The target is a bacterial antibiotic biosynthesis monooxygenase.

Target sequence: MILVTGSAAVKPEHIEQAVALSLEHVRRSRTEPGCISHAVHRDVEDANRLVFVEQWADGAALKTHFMVPESRAFVGALGALCSARPELAVYEAQLLKL

Starting binder sequence: QKVYLFEGRMSTRFNPETGEYEVTVEMSEIARPDDVTKFTAVSKSKELAKELAKAFIEYVAAGVAPDPPVEFDGDDDDDDDNSERTFRPLAPN

Backbone model:
Amino acid sequence: MILVTGSAAVKPEHIEQAVALSLEHVRRSRTEPGCISHAVHRDVEDANRLVFVEQWADGAALKTHFMVPESRAFVGALGALCSARPELAVYEAQLLKL
Amino acid sequence: QKVYLFEGRMSTRFNPETGEYEVTVEMSEIARPDDVTKFTAVSKSKELAKELAKAFIEYVAAGVAPDPPVEFDGDDDDDDDNSERTFRPLAPN
Repeated sequence: MILVTGSAAVKPEHIEQAVALSLEHVRRSRTEPGCISHAVHRDVEDANRLVFVEQWADGAALKTHFMVPESRAFVGALGALCSARPELAVYEAQLLKL
Repeated sequence: QKVYLFEGRMSTRFNPETGEYEVTVEMSEIARPDDVTKFTAVSKSKELAKELAKAFIEYVAAGVAPDPPVEFDGDDDDDDDNSERTFRPLAPN
């Protein structure tokens, strides 16, 4: 399983646009083969920071997601609304048995 | 005639405490070198982490061309657990 976290520092004047774009993106992404979950959140300590949490079945599913034209368009559109470039972290992960 | 819109670095680091490879990409538009996009992939498989990092580079660099060529400054068969490479995704035609 692949865990993805993303962070976007949005310009205050664009936060409503960024939320709308992000919701459209996560809803479309959930229809992709191998998408386990894809969600966007607002940081409660920074109203202009969006956080993405994603789970993908494997690396191939995530790579296919990166190739989707609508996903590529979203990255460009969101980046234009941000005060800094978005950051992404990707982990090969498994549920711990404790 | 090649025109580059982006350039960046891909580095690999091994964490002996976790047994995991961390592949980091930092890339920026040529016109805005201080506006850096960051990606990090972590896996016990060096090859998986590198593969996802290269896919990310293409994801950010995509324009009208479906798969923009990416040029690296060296061989891809780096045998060191710690390495750094530069790359320049090509502009769309």

All structures and binding outcomes described here are computed predictions, not measurements.

The starting minibinder is the first parent, the design a variant has to beat. Its Phe39 rests on target Leu88 and Val90, while its Glu51 and Asp67 form salt bridges with target Lys63 and Arg72, respectively. What is the effect of F39W/E51D/D67E on binding?

Prediction: Negative. The variant has no reliable placement on the target. Tryptophan may be too bulky here, and changing an acid's length can misalign a salt bridge, but these effects cannot be separated.

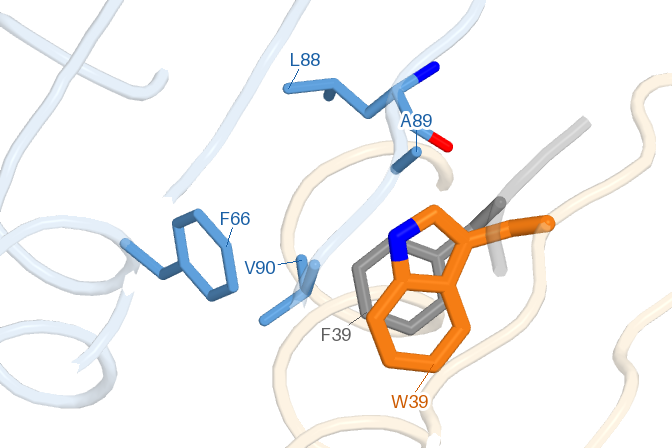
F39W beside target Phe66, Leu88, Ala89 and Val90, with the old side chain gray, the new one orange and target residues blue. Here and below, any dashes link polar atoms that lie close in one sampled model; the discussion ignores those that don't recur across predictions.

Binder Lys38 lies in a strand, against target Glu87, and its backbone hydrogen-bonds to that of target Leu88. What does K38G mean for target engagement?

Prediction: Probably weaker engagement. No convincing bound arrangement emerges. Glycine removes the side chain and frees the backbone, which may loosen the pairing between the binder and target strands.

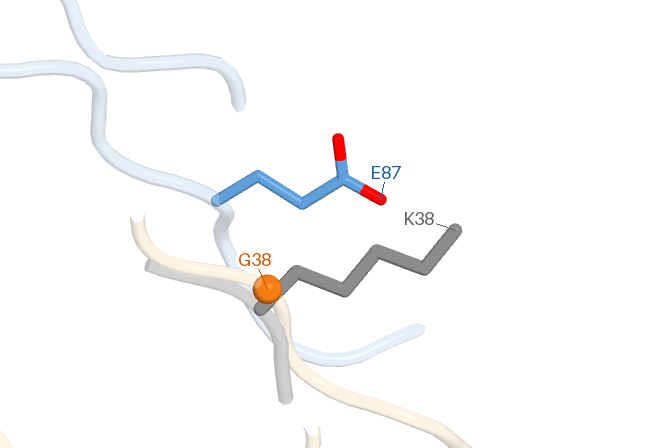
K38G beside target Glu87.

Binder Val36, in a loop, only grazes target Arg85. If your budget covers only variants that improve binding, does V36N qualify?

Prediction: It doesn't; computed binding is about flat. Asparagine brushes Arg85 just as lightly, suggesting that this peripheral position accepts a polar side chain as readily as a nonpolar one. The parent keeps valine.

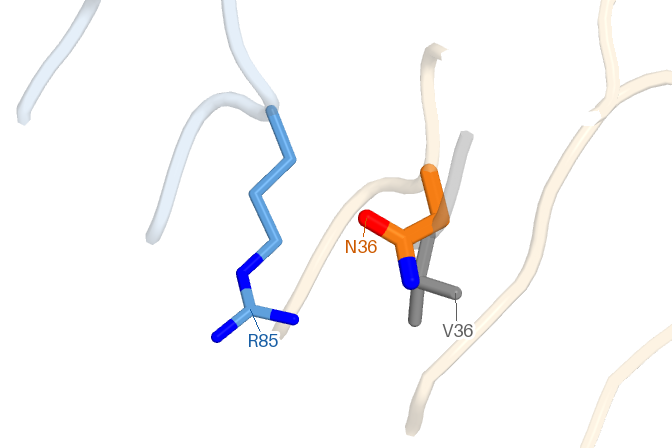
V36N beside target Arg85.

Binder Thr40 makes backbone hydrogen bonds with target Leu88 and Val90. On the binder's helix, Leu52 meets target Gly59 and Lys63, and Ala55 also meets that lysine. Does T40L/L52Y/A55M hurt binding?

Prediction: Yes, it is expected to hurt. The complex is too uncertain to show new contacts. Two larger side chains may crowd the facing helices, and leucine favors a strand less than threonine does, so there are several possible causes.

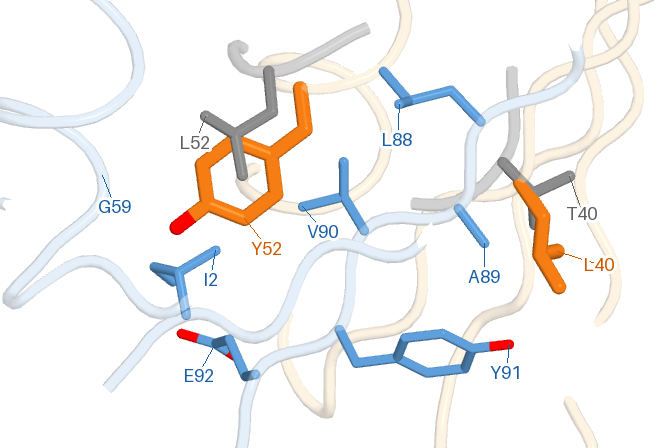
L52Y and T40L with target Ile2, Gly59 and the strand from Leu88 to Glu92.

Binder Val42 pairs its backbone with target Val90 and Glu92 and leans on target Tyr91. In the binder's helix, Leu48 skims target Gly59 and Glu92, and Ala55 touches target Lys63. What is the effect of V42A/L48M/A55L on binding?

Prediction: Negative. The binder again lacks a dependable position. Alanine gives up the branched side chain that suits a strand and covers Tyr91, while leucine may overfill position 55. Neither explanation is tested alone.

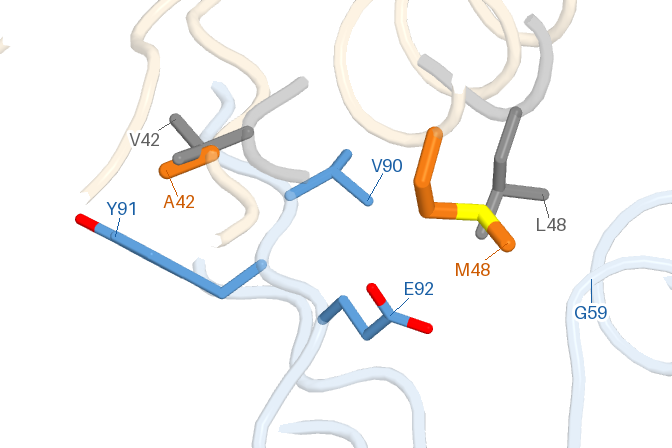
V42A and L48M with target Gly59, Val90, Tyr91 and Glu92.

Binder Ala31 sits in a loop and makes no lasting contact with the target. What consequence do you expect from A31D?

Prediction: Probably stronger engagement, and this variant becomes the parent. Asp31 makes no lasting contact either, so the interface does not explain the gain. Aspartate often suits exposed loops and might steady this one.

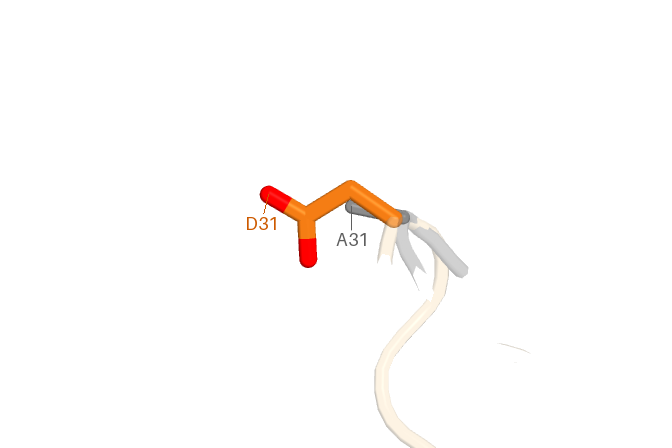
A31D, with no target residue close enough to draw.

Phe56, on the binder's helix, nestles against target Phe66 and Leu88. The binder's loop residue Asp80 and its own strand residue Arg85 have no regular target partner. Does F56Y/D80A/R85Q earn a place in a budget reserved for improvements?

Prediction: It does; modelled binding goes up, and all three substitutions join A31D in the parent. Tyr56 keeps both hydrophobic partners, while Ala80 and Gln85 stay out of steady contact. Tyrosine preserves the aromatic ring that appears to suit this patch, but the unchanged contacts do not reveal which substitution helps.

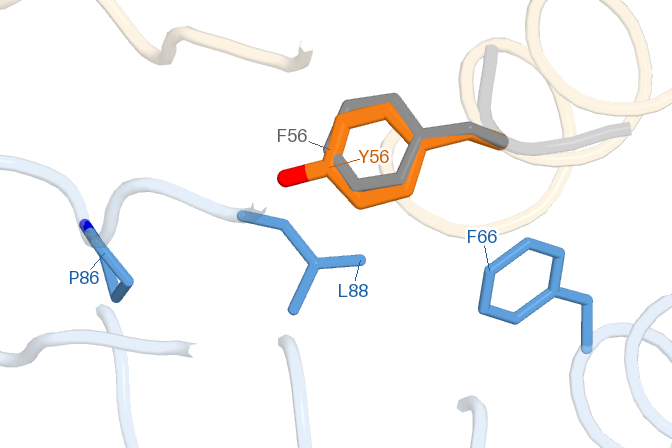
F56Y with target Phe66, Pro86 and Leu88.

On this parent's helix, Leu48 lightly touches target Gly59 and Glu92, and Ala55 grazes target Lys63 and Phe66. Binder Tyr59 lies against target Phe66, Ser71, Arg72 and Val75. Does L48K/A55M/Y59H harm binding?

Prediction: Yes, predicted binding falls sharply. Lys48 now presses on target Glu92, and Met55 on target Leu62, Lys63 and Phe66. His59 meets target Lys63, Phe66 and Met67 and makes a backbone hydrogen bond to Arg72, but lacks tyrosine's contacts with Ser71 and Val75. Elsewhere, binder Leu52 trades target Gly59 and Leu62 for Val90, and binder Asp35 gains a salt bridge to target Arg85.

The helix seems to have shifted, perhaps pushed by methionine or released by the loss of tyrosine. New contacts need not mean a better fit.

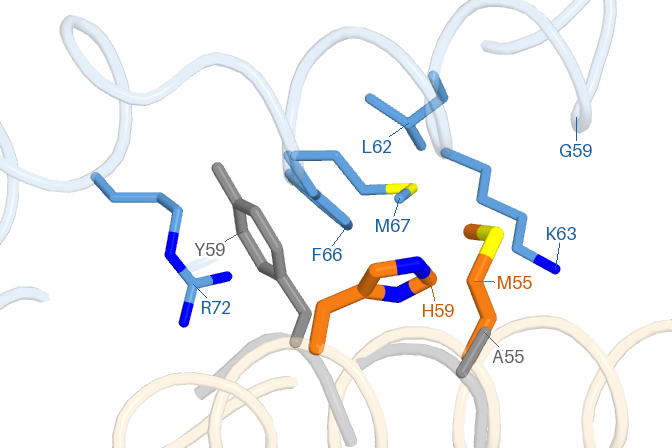
Y59H and A55M, with the old binder laid onto the new pose, near target Gly59, Leu62, Lys63, Phe66, Met67 and Arg72.

Binder Phe14 is a strand residue without a steady target contact. Binder Lys38 still touches target Glu87 and pairs with Leu88, and the binder's loop residue Lys44 just reaches target Glu92. How does F14K/K38P/K44P affect binding?

Prediction: Negatively. Lys14 finds no partner, Pro38 retains both contacts, Pro44 settles against Glu92, and binder Asp35 gains a salt bridge to target Arg85. These contacts do not account for the decline. The cost may lie in the binder's own fold, which loses an aromatic residue and takes on two rigid prolines.

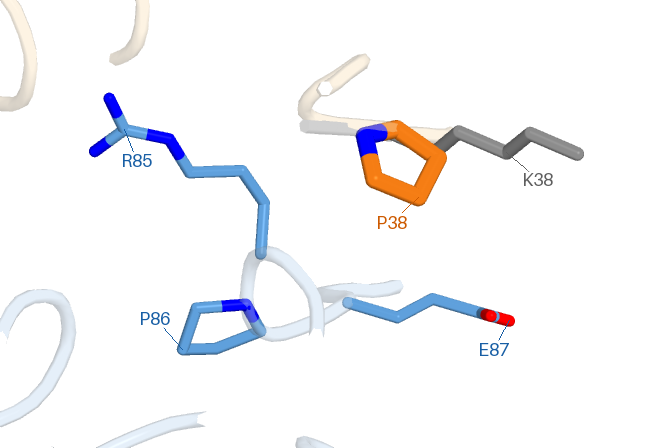
K38P with target Arg85, Pro86 and Glu87.

Now take K38P alone, replacing the binder lysine that contacts target Glu87 and Leu88. What follows for engagement?

Prediction: Probably weaker engagement. Pro38 still rests on Glu87 and keeps the backbone hydrogen bond with Leu88, presumably through its carbonyl, since proline has no amide hydrogen to donate. The contacts leave the loss unexplained, though the ring may constrain the strand unfavorably in this parent.

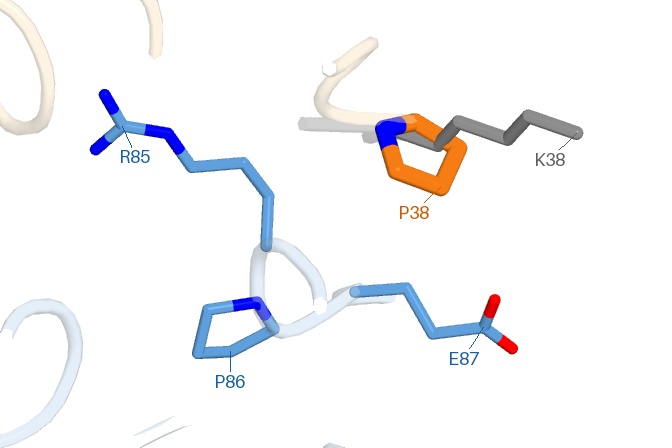
K38P beside target Arg85, Pro86 and Glu87.

K38P/P69T/P92R makes the same change beside target Glu87 and Leu88, and replaces two prolines in binder strands that have no persistent target contact. Would it qualify if you could fund only better binders?

Prediction: It qualifies; expected binding goes up, and the parent takes all three substitutions. Pro38 keeps the same contacts, while Thr69 and Arg92 gain none. Because K38P alone is unfavorable, one or both companions apparently more than offset it, perhaps by letting their strands form more regularly. A substitution can be carried forward without being helpful on its own.

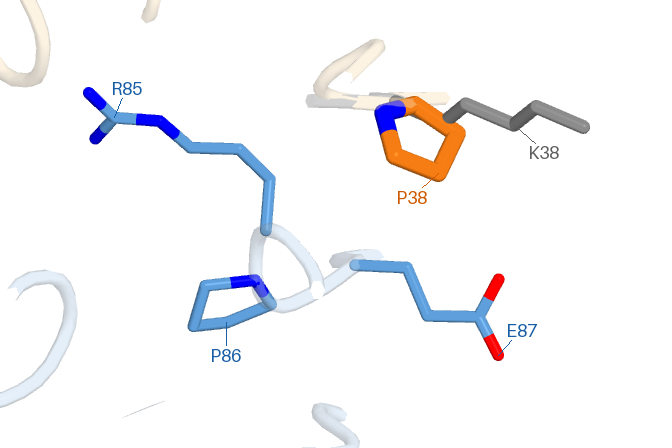
K38P near target Arg85, Pro86 and Glu87.

In the binder's loops, Ile30 and Asp34 make no sustained target contact, and Lys44 brushes target Glu92. Is I30T/D34G/K44P damaging?

Prediction: Yes, computed binding is much weaker. Pro44 sits more firmly against Glu92, but binder Phe6, Glu29 and Asp35 all lose their packing against target Arg85. The loop changes may disturb the surface that cradles this arginine.

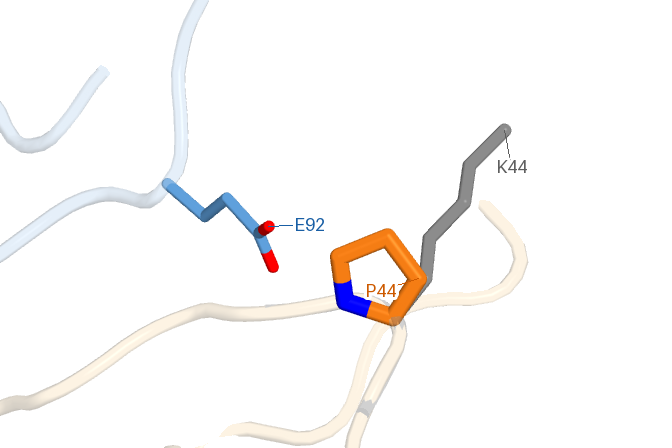
K44P with target Glu92.

Consider K44P by itself, at the binder loop position that skims target Glu92. What is its effect?

Prediction: Negative. Pro44 again lies against Glu92, yet binder Glu29 and Asp35 stop packing against target Arg85, and binder Pro38 loses its backbone bond to target Leu88. Stiffening the loop at one end of the pairing strand may displace the other end. The drop is smaller than with I30T and D34G included.

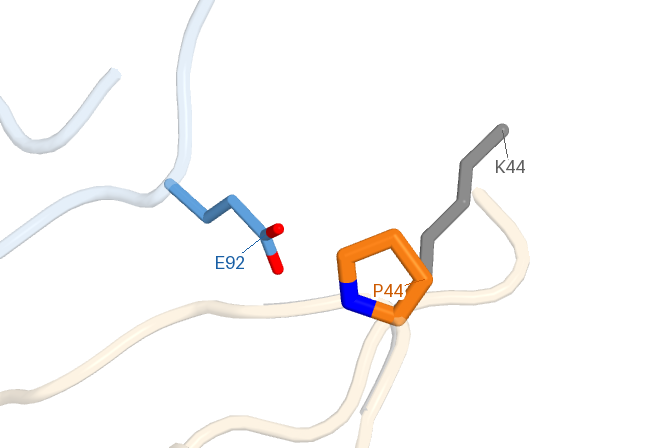
K44P beside target Glu92.

I30T alone changes a binder loop residue with no stable target partner. What do you predict for engagement?

Prediction: Probably weaker engagement. Thr30 has no stable partner either, so contacts offer no explanation. Isoleucine may support the loop next to binder Glu29 better than the smaller, polar threonine does.

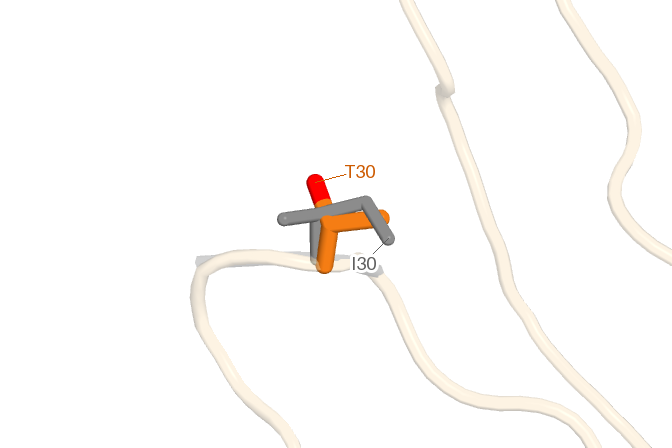
I30T, with no target residue near enough to show.

Binder Phe6 and Phe39, both in strands, lie against target Arg85 and the Leu88 and Val90 pair, respectively. In this parent, helix residue Leu48 rests on target Glu92. Does F6W/F39L/L48Q deserve a budget meant for gains in binding?

Prediction: It doesn't; modelled binding drops steeply. No trustworthy complex remains to inspect. Both variants that replace Phe39 end this way, hinting that its ring fits the target strand particularly well, although each carries other substitutions that could be responsible.

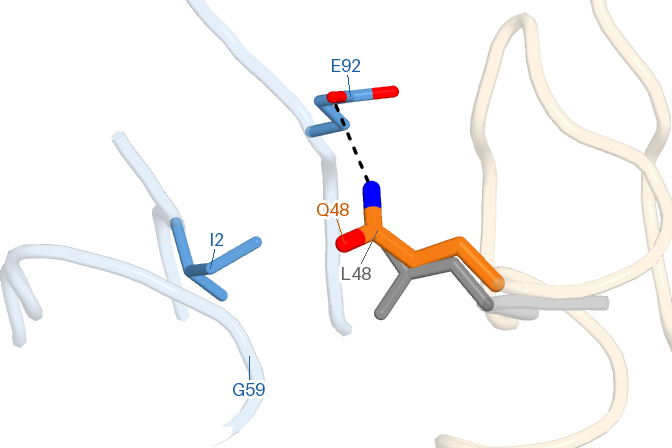
L48Q with target Ile2, Gly59 and Glu92.

Binder Asn82 occupies a loop with no consistent target contact. Does N82D hurt binding?

Prediction: No, predicted binding is essentially unchanged, and the parent stays. Asp82 also has no target partner. Binder Glu29 loses its packing against target Arg85, at little apparent cost. A side chain of similar size away from the interface is probably easy to accommodate.

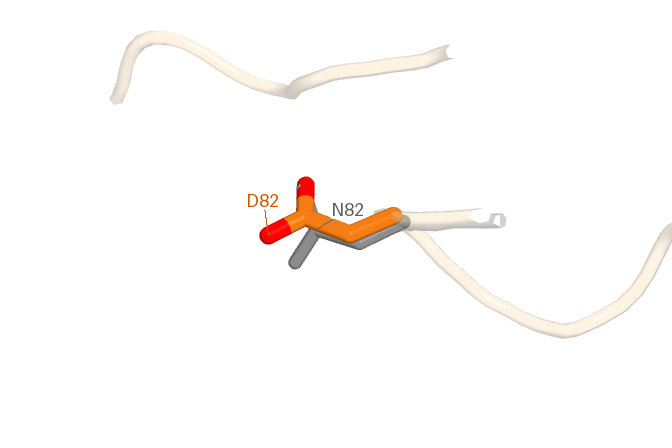
N82D, with no target residue within drawing distance.

The best design overall is the parent established by K38P/P69T/P92R. It carries A31D/K38P/F56Y/P69T/D80A/R85Q/P92R, has a confidently modelled interface, and is predicted to bind far better than the starting binder.

Final binder sequence: QKVYLFEGRMSTRFNPETGEYEVTVEMSEIDRPDDVTPFTAVSKSKELAKELAKAYIEYVAAGVAPDPTVEFDGDDDDDADNSEQTFRPLARN

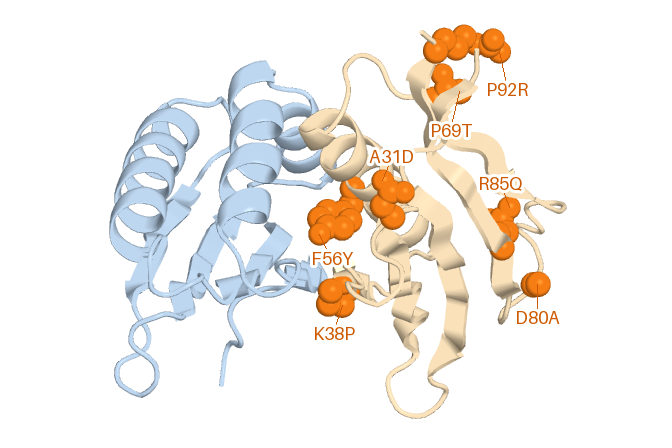
The whole final complex, with the target pale blue, the binder pale orange and side chains that differ from the start as orange spheres.

The predictions favor a binder that lays a strand along target Leu88 to Glu92, with backbone hydrogen bonds from binder positions 38, 40 and 42. The favored strand has an aromatic Phe39 over target Leu88 and Val90, branched Thr40 and Val42, and a small polar Ser43 bonding to target Glu92. Beside it, the binder's helix supplies aromatic rings at 56 and 59 around target Phe66, an aliphatic Leu52 against target Gly59, Leu62 and Lys63, and an acidic Glu51 for that lysine. Binder Phe6, Glu29, Asp35 and Thr37 surround target Arg85 with aromatic, acidic and polar groups. These preferences rest largely on modelled contacts and combined substitutions.

The predictions disfavor glycine at binder position 38, proline at 44 and threonine at 30, and favor Pro38 only in company with P69T/P92R. Enlarging Ala55 or replacing Phe39 or Tyr59 also looks risky, though none is tested alone. What fares best is preserving the paired strand and its aromatic neighbors while adjusting positions outside the interface, where every improved variant has at least one substitution.